Side-chain replacements in a nanobody designed against ABC1519

A phenylalanine stands out among the many glutamines of a mostly helical site on the target, the UPF0342 protein ABC1519 from Shouchella clausii. A series of nanobody variants is ranked against that site. Both the structures and the effects on binding come from computation, not measurement, and may be mistaken.

Target sequence: MSNAYDKAHELKEALAETQEFKSLYDLHRQIDADDIAKKMLENFRKLQLDLQQKQMQGVQISEEEAQQAQQQFELVSQHELISKLMDAEQRLSVIITDLNKIITEPLERIYGEPPQEQ

Starting nanobody: EVQLVESGGGLVQPGGSLRLSCAASGFTIRRNFMSWVRQAPGKGLEWIGRIDVRGNTDYNPSLKSLVTISRDNSKNTLYLQMNSLRAEDTATYYCAKDAAFLRGGEIIVSEHAYWGQGTTVTVSS

Predicted structure:
Amino acid sequence: MSNAYDKAHELKEALAETQEFKSLYDLHRQIDADDIAKKMLENFRKLQLDLQQKQMQGVQISEEEAQQAQQQFELVSQHELISKLMDAEQRLSVIITDLNKIITEPLERIYGEPPQEQ
Amino acid sequence: EVQLVESGGGLVQPGGSLRLSCAASGFTIRRNFMSWVRQAPGKGLEWIGRIDVRGNTDYNPSLKSLVTISRDNSKNTLYLQMNSLRAEDTATYYCAKDAAFLRGGEIIVSEHAYWGQGTTVTVSS
Repeated sequence: MSNAYDKAHELKEALAETQEFKSLYDLHRQIDADDIAKKMLENFRKLQLDLQQKQMQGVQISEEEAQQAQQQFELVSQHELISKLMDAEQRLSVIITDLNKIITEPLERIYGEPPQEQ
Repeated sequence: EVQLVESGGGLVQPGGSLRLSCAASGFTIRRNFMSWVRQAPGKGLEWIGRIDVRGNTDYNPSLKSLVTISRDNSKNTLYLQMNSLRAEDTATYYCAKDAAFLRGGEIIVSEHAYWGQGTTVTVSS
């Protein structure tokens, strides 16, 4: 009991000290202080959530929706703060994926390994 | 600079199998979320599935039994294996480099960052 949860709190502290986390935290603070950037990011995040939901449901995206999504992505990718935030989120998502794999590795003895890379 | 090139399409008979390839350059597929999507003539875009940075896959529920996504990190190449093909699988198939963000500890991923030009699969007798 205490060992696993104590180690999880140590992991939390270590995660907060990564450059990826610090960058994300600082960029969010800067974007929150810029009303235009904040709105732009909020609009893009809503689009991403809608698209992922359709993916999980197997729903097709219209050509119009796909073009609107690409235009929004292009817009946020050209914004200095938002593009840096997207990079930081990508790097942190890799860390989160790696940590989840480490934590769940013992379950592979029970349920098997996921499909392997070639 | 980022480039994705799909290949392996062509004409195949119903019930057949086909493996599509996606050669990536300008980035390393190992460190990215990658998706396959398709577009049948006159239809919208249909997400097929995704492979994450650790090699775990997730699929469109309606296609899960028909497709397998894999990759070869040494060749920087993504693959889509398709089996038991039907006429309705006729489409242009694209690979995509996905964008990811975090929401309350959950990773949210979409397929609209960068796309290849596509490879066409025609399933016809």

Residues are numbered sequentially along each chain, with no antibody numbering scheme. In the starting model, that phenylalanine, target Phe73, lies against binder Ala113 and Tyr114. They belong to CDR3, the longest binding loop, which also covers the target helices bearing Gln52 and Ser93. CDR2 reaches target Thr97 and Asp98, while the framework meets the target loop at Gln60 and Ile61. Each step alters the best design so far, the incumbent, and is compared with it. Replacements are carried forward only when they yield a new incumbent.

Q: What does R31H do in CDR1?

A: Predicted binding is about unchanged, and the starting design remains the incumbent. Arginine and histidine alike only graze target Gln90 and Val94, so there is probably little to lose here.

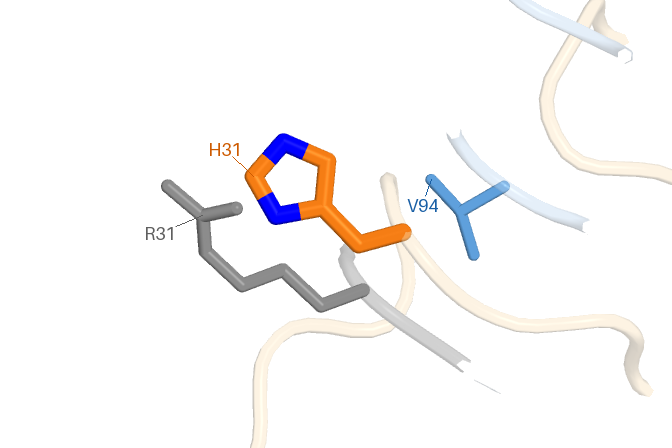
R31H beside target Val94, with the old side chain in gray, the new one in orange and the target in blue. Throughout, dashed lines are the polar contacts of just the one model drawn; some don't hold up in repeat predictions, and the text doesn't count them.

Q: How does the design fare with F33Q, also in CDR1?

A: The predicted loss is large. Binder Phe33 rests against target Ser93, whereas the glutamine variant cannot be placed reliably on the target. A flexible, polar amide may be a poor substitute for the broad ring, either against the helix or in supporting the binder's own loops.

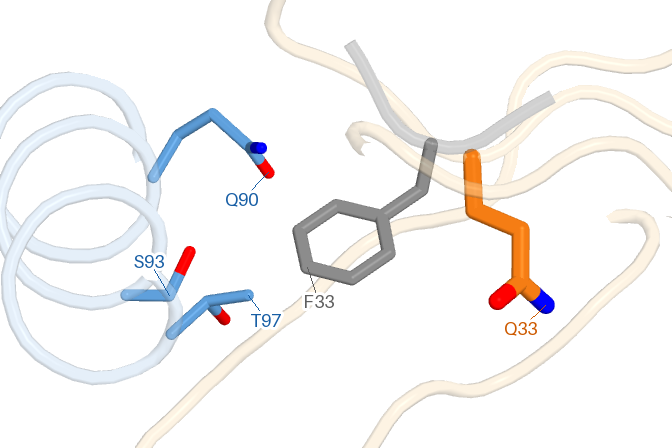
F33Q with target Gln90, Ser93 and Thr97.

Q: What follows from T57Y in CDR2 together with F101K in CDR3?

A: Predicted binding is much weaker. Binder Thr57 has no lasting target contact, but Phe101 lies across target Arg45, Gln48 and Leu49. The variant yields no dependable model of the complex. Trading a ring for a positive charge near target Arg45 is a plausible cause, though the tyrosine may contribute.

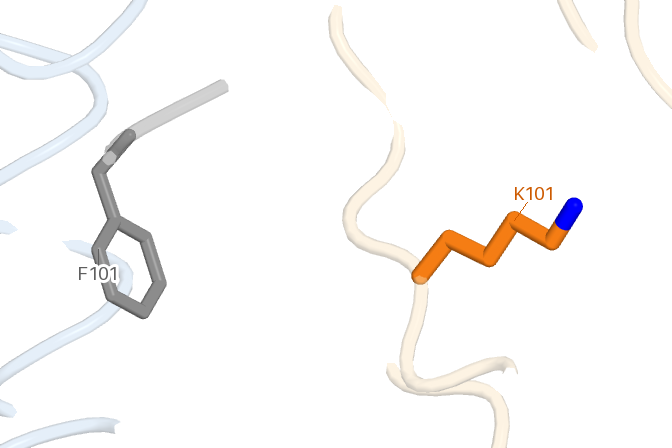
F101K, with the old binder laid onto the new pose and no target residue near enough to draw.

Q: What is the effect of R54N in CDR2 with G105L in CDR3?

A: The pair is predicted to be tolerated, without improvement. Binder Arg54 touches target Thr97 and forms a salt bridge with Asp98. Asparagine instead hydrogen-bonds to the backbone of target Thr97 and leans on Lys101, which may compensate. Binder Gly105 skims target Ile96, and leucine there finds no regular partner.

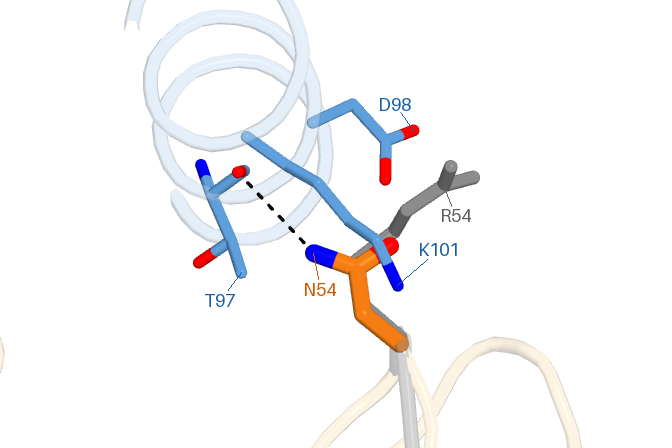
R54N with target Thr97, Asp98 and Lys101.

Q: What happens when CDR2 takes both V53L and R54L?

A: Predicted binding stays level. Binder Leu53 covers target Val94 and Thr97 as valine does, and Leu54 keeps the contact with Thr97 while giving up the salt bridge. A positive charge at binder position 54 therefore seems dispensable.

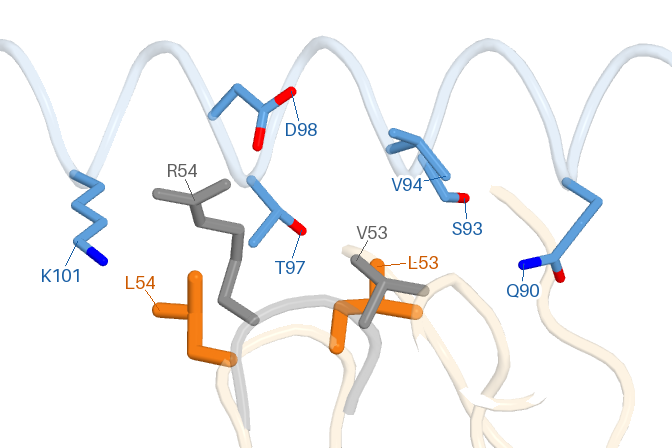
V53L and R54L with target residues including Val94, Thr97 and Asp98.

Q: How do A99N and E111H in CDR3 affect the design?

A: There is no clear predicted gain or loss. Binder position 99 stays in only glancing contact with the target around Gln48 and Phe73. Binder His111 preserves the glutamate's hydrogen bond to target Gln55 and also rests against it, so one polar partner appears to stand in for another.

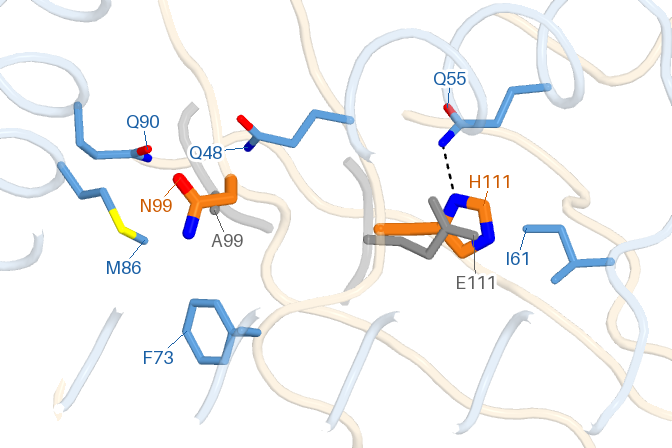
E111H and A99N with target residues including Gln48, Gln55 and Phe73.

Q: What comes of combining V53L with A100F in CDR3?

A: The combination is predicted to be very damaging. Binder Ala100 sits just within reach of target Glu89, Gln90 and Ser93, and the variant has no trustworthy placement. Since V53L is tolerated alongside R54L, suspicion falls on the phenylalanine, which may be too bulky for the space beside this helix.

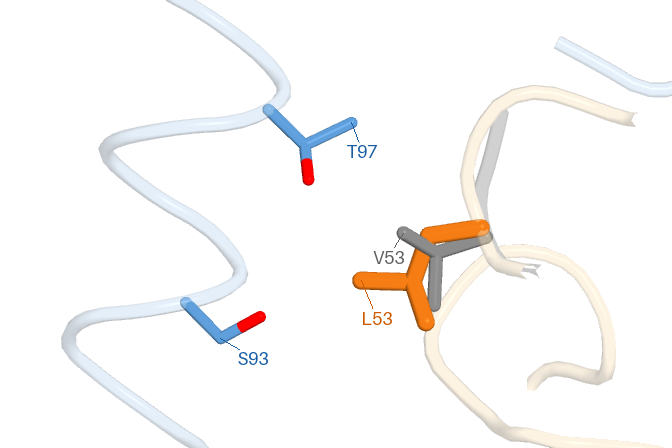
V53L with target Ser93 and Thr97, the old binder laid onto the new pose.

Q: What do F101E and R103N do together in CDR3?

A: They bring a large predicted loss. In the incumbent, binder Phe101 and Arg103 both lean on target Leu49, but the variant's position is too uncertain to assign contacts. Smaller polar groups probably cover that leucine poorly, and any attraction between the glutamate and target Arg45 appears insufficient to make up for it.

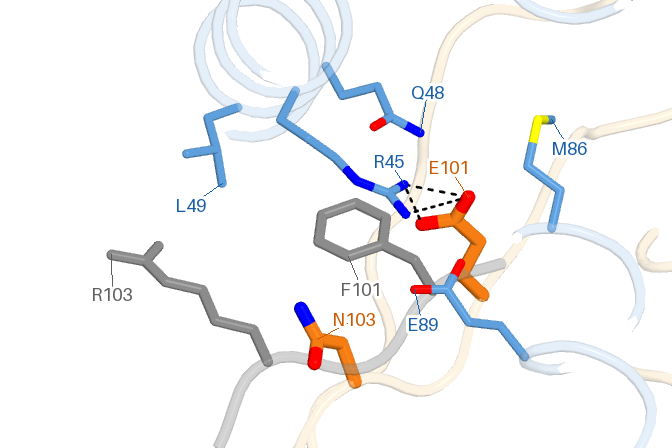
F101E and R103N with target residues including Arg45, Gln48 and Leu49.

Q: How does F33I, paired with H112F in CDR3, compare with the incumbent?

A: Predicted binding is weaker. Binder Ile33 lacks the ring's contact with target Ser93 and merely brushes Gln90. Binder position 112 moves from target Leu51 and Ala69 to Ile61, and the nanobody shifts, losing framework packing on target Gln55, Gln60 and Ala66. Given the result for F33Q, removal of the ring at position 33 is the likelier cause.

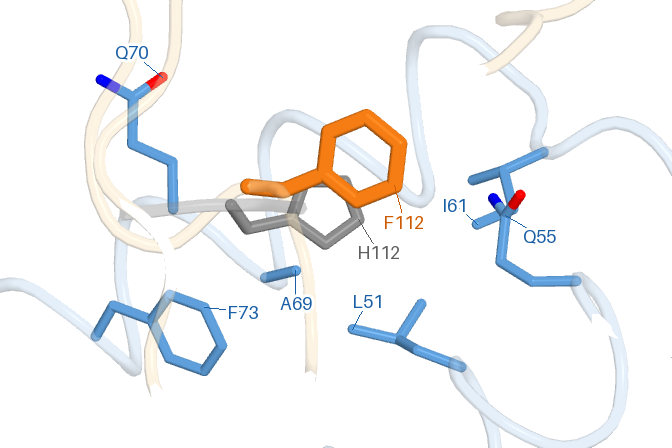
H112F with target residues including Leu51, Ile61 and Ala69.

Q: How does R54A, paired with H112F, compare with the incumbent?

A: Predicted binding is stronger, and both replacements enter a new incumbent. Binder Phe112 keeps the histidine's contacts with target Leu51 and Ala69 and adds Ile61 and Ala66, a nonpolar patch that should suit a nonpolar ring. Binder Ala54 leaves target Thr97 and Asp98 for Lys101, where shedding a positive charge could also help. Neither replacement is tested alone, so the gain belongs to the pair.

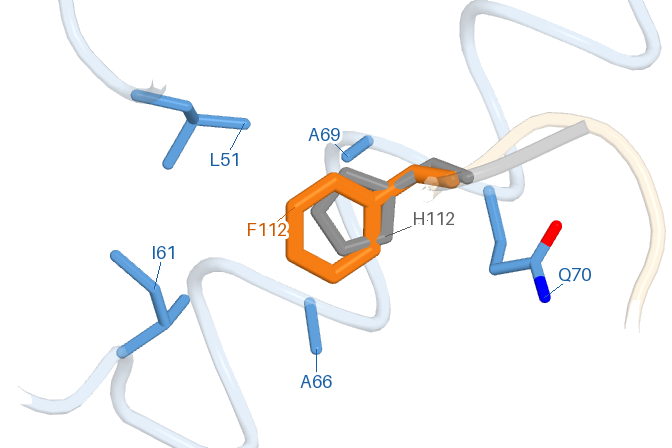
H112F with target Leu51, Ile61, Ala66, Ala69 and Gln70.

Q: What happens with the adjacent CDR3 replacements S110G and E111V?

A: The result is a predicted gain, and both are carried forward. Binder Ser110 lies against target Gln48, whereas glycine hydrogen-bonds through its backbone to target Gln55. Binder Glu111 hardly reaches Gln55 in this background, but valine nestles among target Phe44, Leu47, Gln48 and Phe73. Glycine's flexibility may let the loop turn the valine into this largely hydrophobic patch. In exchange, binder Phe112 leaves target Leu51 and Ala69, and binder Tyr114 leaves Phe73.

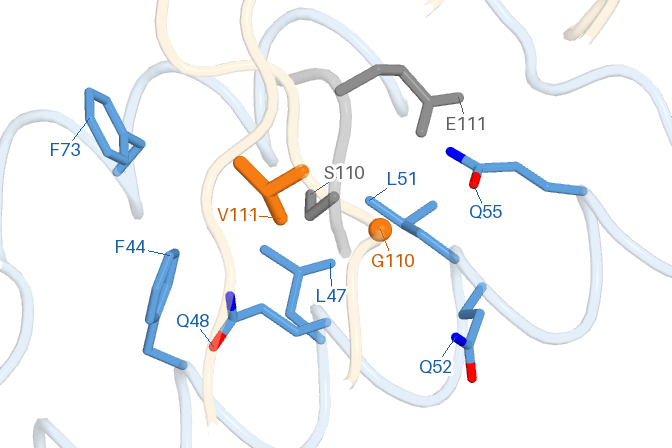
E111V and S110G with target residues including Phe44, Leu47, Gln55 and Phe73.

Q: What is the effect of N32L in CDR1 with I107T in CDR3?

A: This pair is predicted to be damaging. Binder Leu32 still touches target Gln90 but cannot make the asparagine's side-chain hydrogen bond. Binder Ile107 sits against target Ser93 and Ile96, while the smaller, more polar threonine only skims Gln52 and Ser93. Either change could account for the loss.

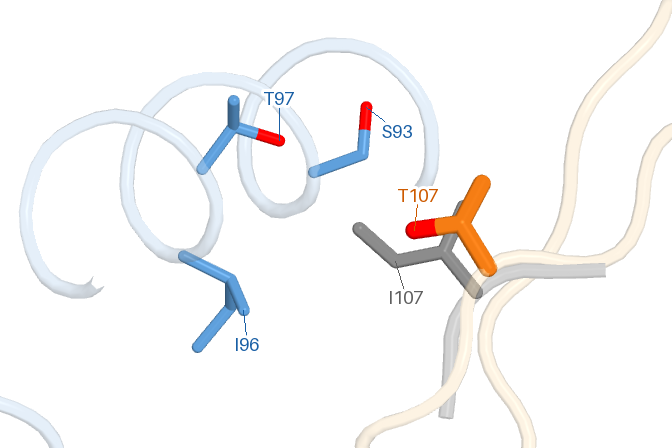
I107T with target Ser93, Ile96 and Thr97.

Q: What does V109A do on its own in CDR3?

A: It is predicted to be advantageous and joins the incumbent. By this stage binder Val109 only grazes target Gln52 and Gln55. Alanine restores the backbone hydrogen bond to Gln52 seen in the starting design, perhaps because a small, unbranched side chain lets the main chain settle closer. Elsewhere, binder Leu102 gains a backbone hydrogen bond to target Ser93, while binder Asn32 loses its bond to target Gln90.

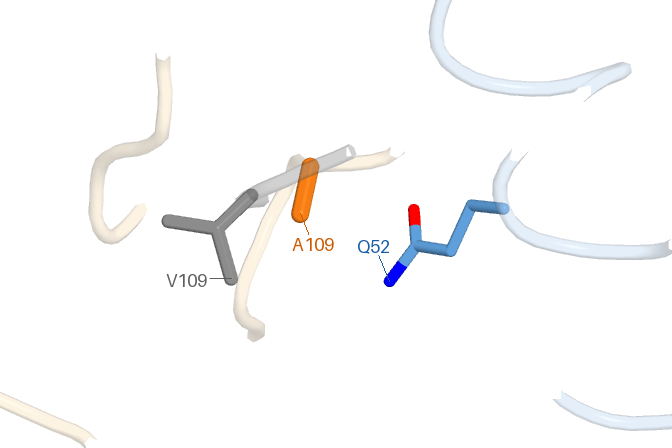
V109A with target Gln52.

Q: What does A113G do on its own in CDR3?

A: Predicted binding is weaker, so alanine stays. Binder Ala113 presses on target Phe73 and makes a backbone hydrogen bond to Gln70, while glycine retains only faint contact with either. The methyl group probably supplies packing and helps hold the backbone in position.

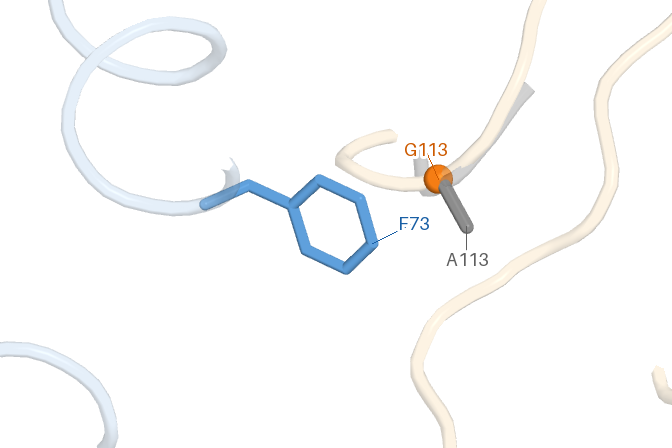
A113G with target Phe73.

Q: How does the design respond to F101L with A109S?

A: A large predicted loss follows. Binder Phe101 now lies against target Arg45 and Glu89, and leucine goes to Phe44 and Met86 instead. Binder Ser109 loses the backbone hydrogen bond to target Gln52, and those made by binder Leu102 and Ile107 also disappear. CDR3 seems to sit differently, though either replacement could be responsible.

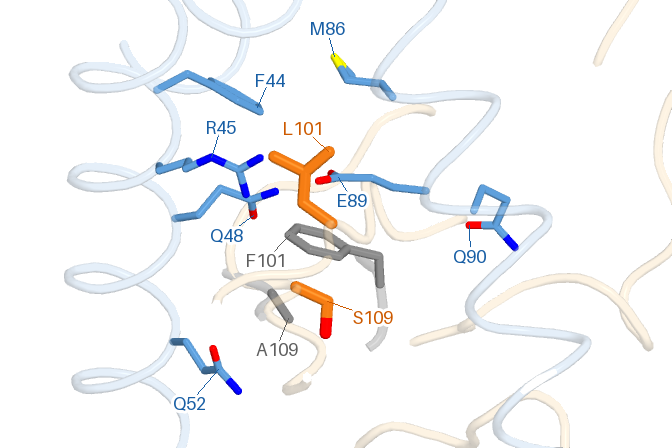
F101L and A109S with target residues including Phe44, Arg45, Gln52, Met86 and Glu89.

Q: What follows from R30S in CDR1 together with V53L?

A: Predicted binding is much the same, and the incumbent stands. Binder Ser30 gives up the arginine's salt bridge to target Asp98, but binder Arg31 takes over that pairing, which may cushion the change. Binder Leu53 extends the valine's contact with target Thr97 to Ser93 and Val94, with no net benefit for the pair.

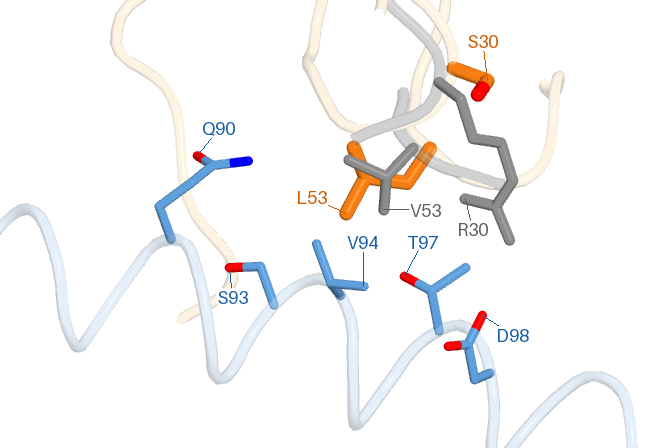
V53L and R30S with target residues including Ser93, Val94, Thr97 and Asp98.

Q: What happens when G110S puts serine back in CDR3?

A: Predicted binding is far weaker. Serine returns to target Gln48, the glycine's backbone hydrogen bond to target Gln55 disappears, and the nanobody shifts. Binder Arg50 also loses its bond to Gln55, and binder Leu45 no longer packs against target Ile61. This step isolates the value of Gly110 in the present loop, which may need a backbone shape that glycine adopts most easily.

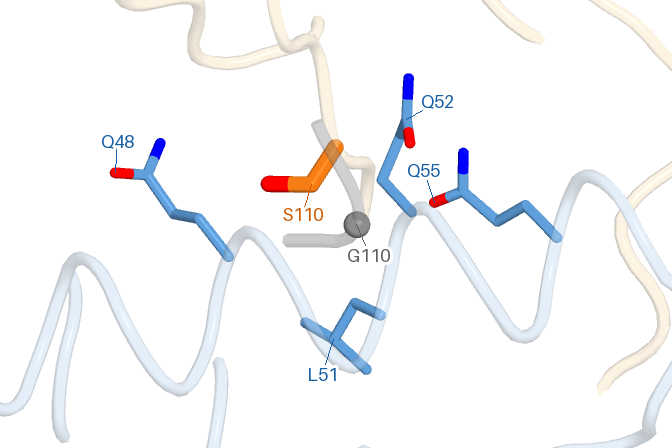
G110S with target Gln48, Leu51, Gln52 and Gln55.

Q: What comes of G55Q in CDR2 combined with F112K?

A: Together they are predicted to be severely damaging. In the incumbent, binder Gly55 only brushes target Glu117, and binder Phe112 lightly touches target Gln55, Gln70 and Phe73. The variant settles into no credible arrangement, which such slight contacts do not explain. A charge near the hydrophobic patch or a strained CDR2 turn is a possible cause.

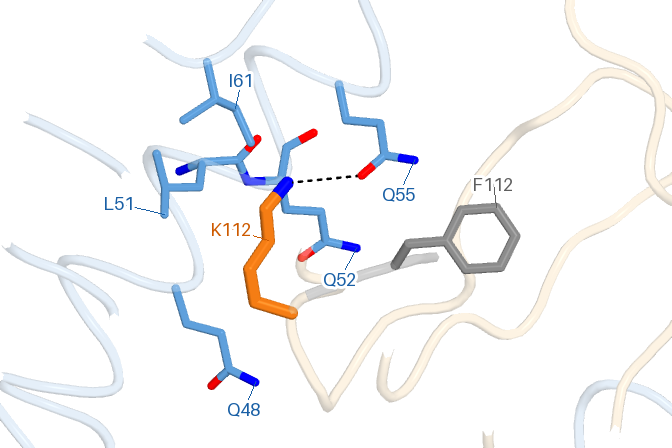
F112K with target residues including Leu51, Gln55 and Ile61, the old binder laid onto the new pose.

Q: How do A109N and G110L affect the design?

A: They give a large predicted loss. Binder Asn109 keeps the backbone hydrogen bond to target Gln52. Binder Leu110 loses the bond to target Gln55 and lies against Phe44, Gln48 and Phe73, the surface that binder Val111 uses in the incumbent. In light of G110S, losing the glycine is the likelier cause, and new hydrophobic contact does not appear to offset it.

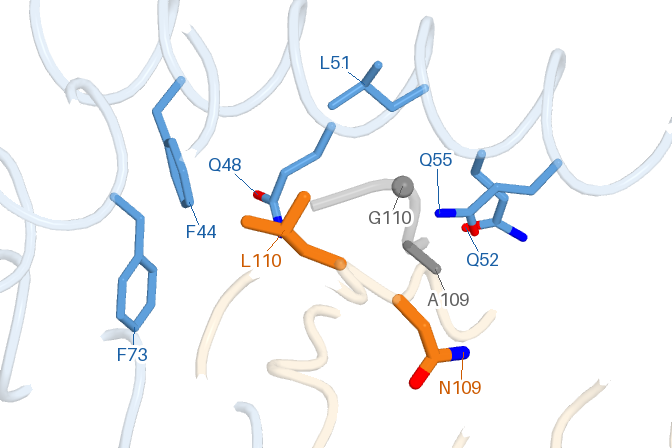
G110L and A109N with target residues including Phe44, Gln52, Gln55 and Phe73.

The best design overall carries R54A, V109A, S110G, E111V and H112F. Its predicted binding is much stronger than that of the start, and its interface is modelled with confidence.

Final nanobody: EVQLVESGGGLVQPGGSLRLSCAASGFTIRRNFMSWVRQAPGKGLEWIGRIDVAGNTDYNPSLKSLVTISRDNSKNTLYLQMNSLRAEDTATYYCAKDAAFLRGGEIIAGVFAYWGQGTTVTVSS

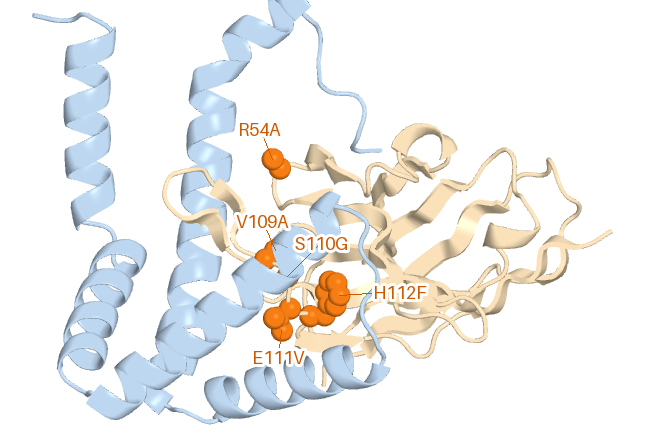
The whole final complex, with the target in pale blue, the binder in pale orange and the side chains that differ from the start as orange spheres.

Against this target, the predictions favor a CDR3 that offers its backbone to the glutamines and nonpolar side chains to the hydrophobic surface between them. Binder Ala109 and Gly110 hydrogen-bond to target Gln52 and Gln55, binder Val111 covers target Phe44, Leu47 and Phe73, and binder Ala113 meets target Gln70 and Phe73. The choice of small residue depends on the position: alanine is preferred to valine at 109, glycine to serine at 110, and alanine to glycine at 113. Binder framework residues Gly44 to Trp47, never varied here, extend the interface over target Gln55, Met56, Gln60 and Ile61.

The predictions also favor keeping binder Phe33 and, on the less certain evidence of paired replacements, phenylalanine at 101 and 112, alanine at 100, and Asn32 with Ile107. Binder positions 30, 31, 53 and 54 are more permissive, and no particular salt bridge to target Asp98 appears essential. The changes to avoid are a side chain at binder position 110 in the final loop, loss of the ring at 33 and, probably, bulk at 100 or charge at 101 and 112.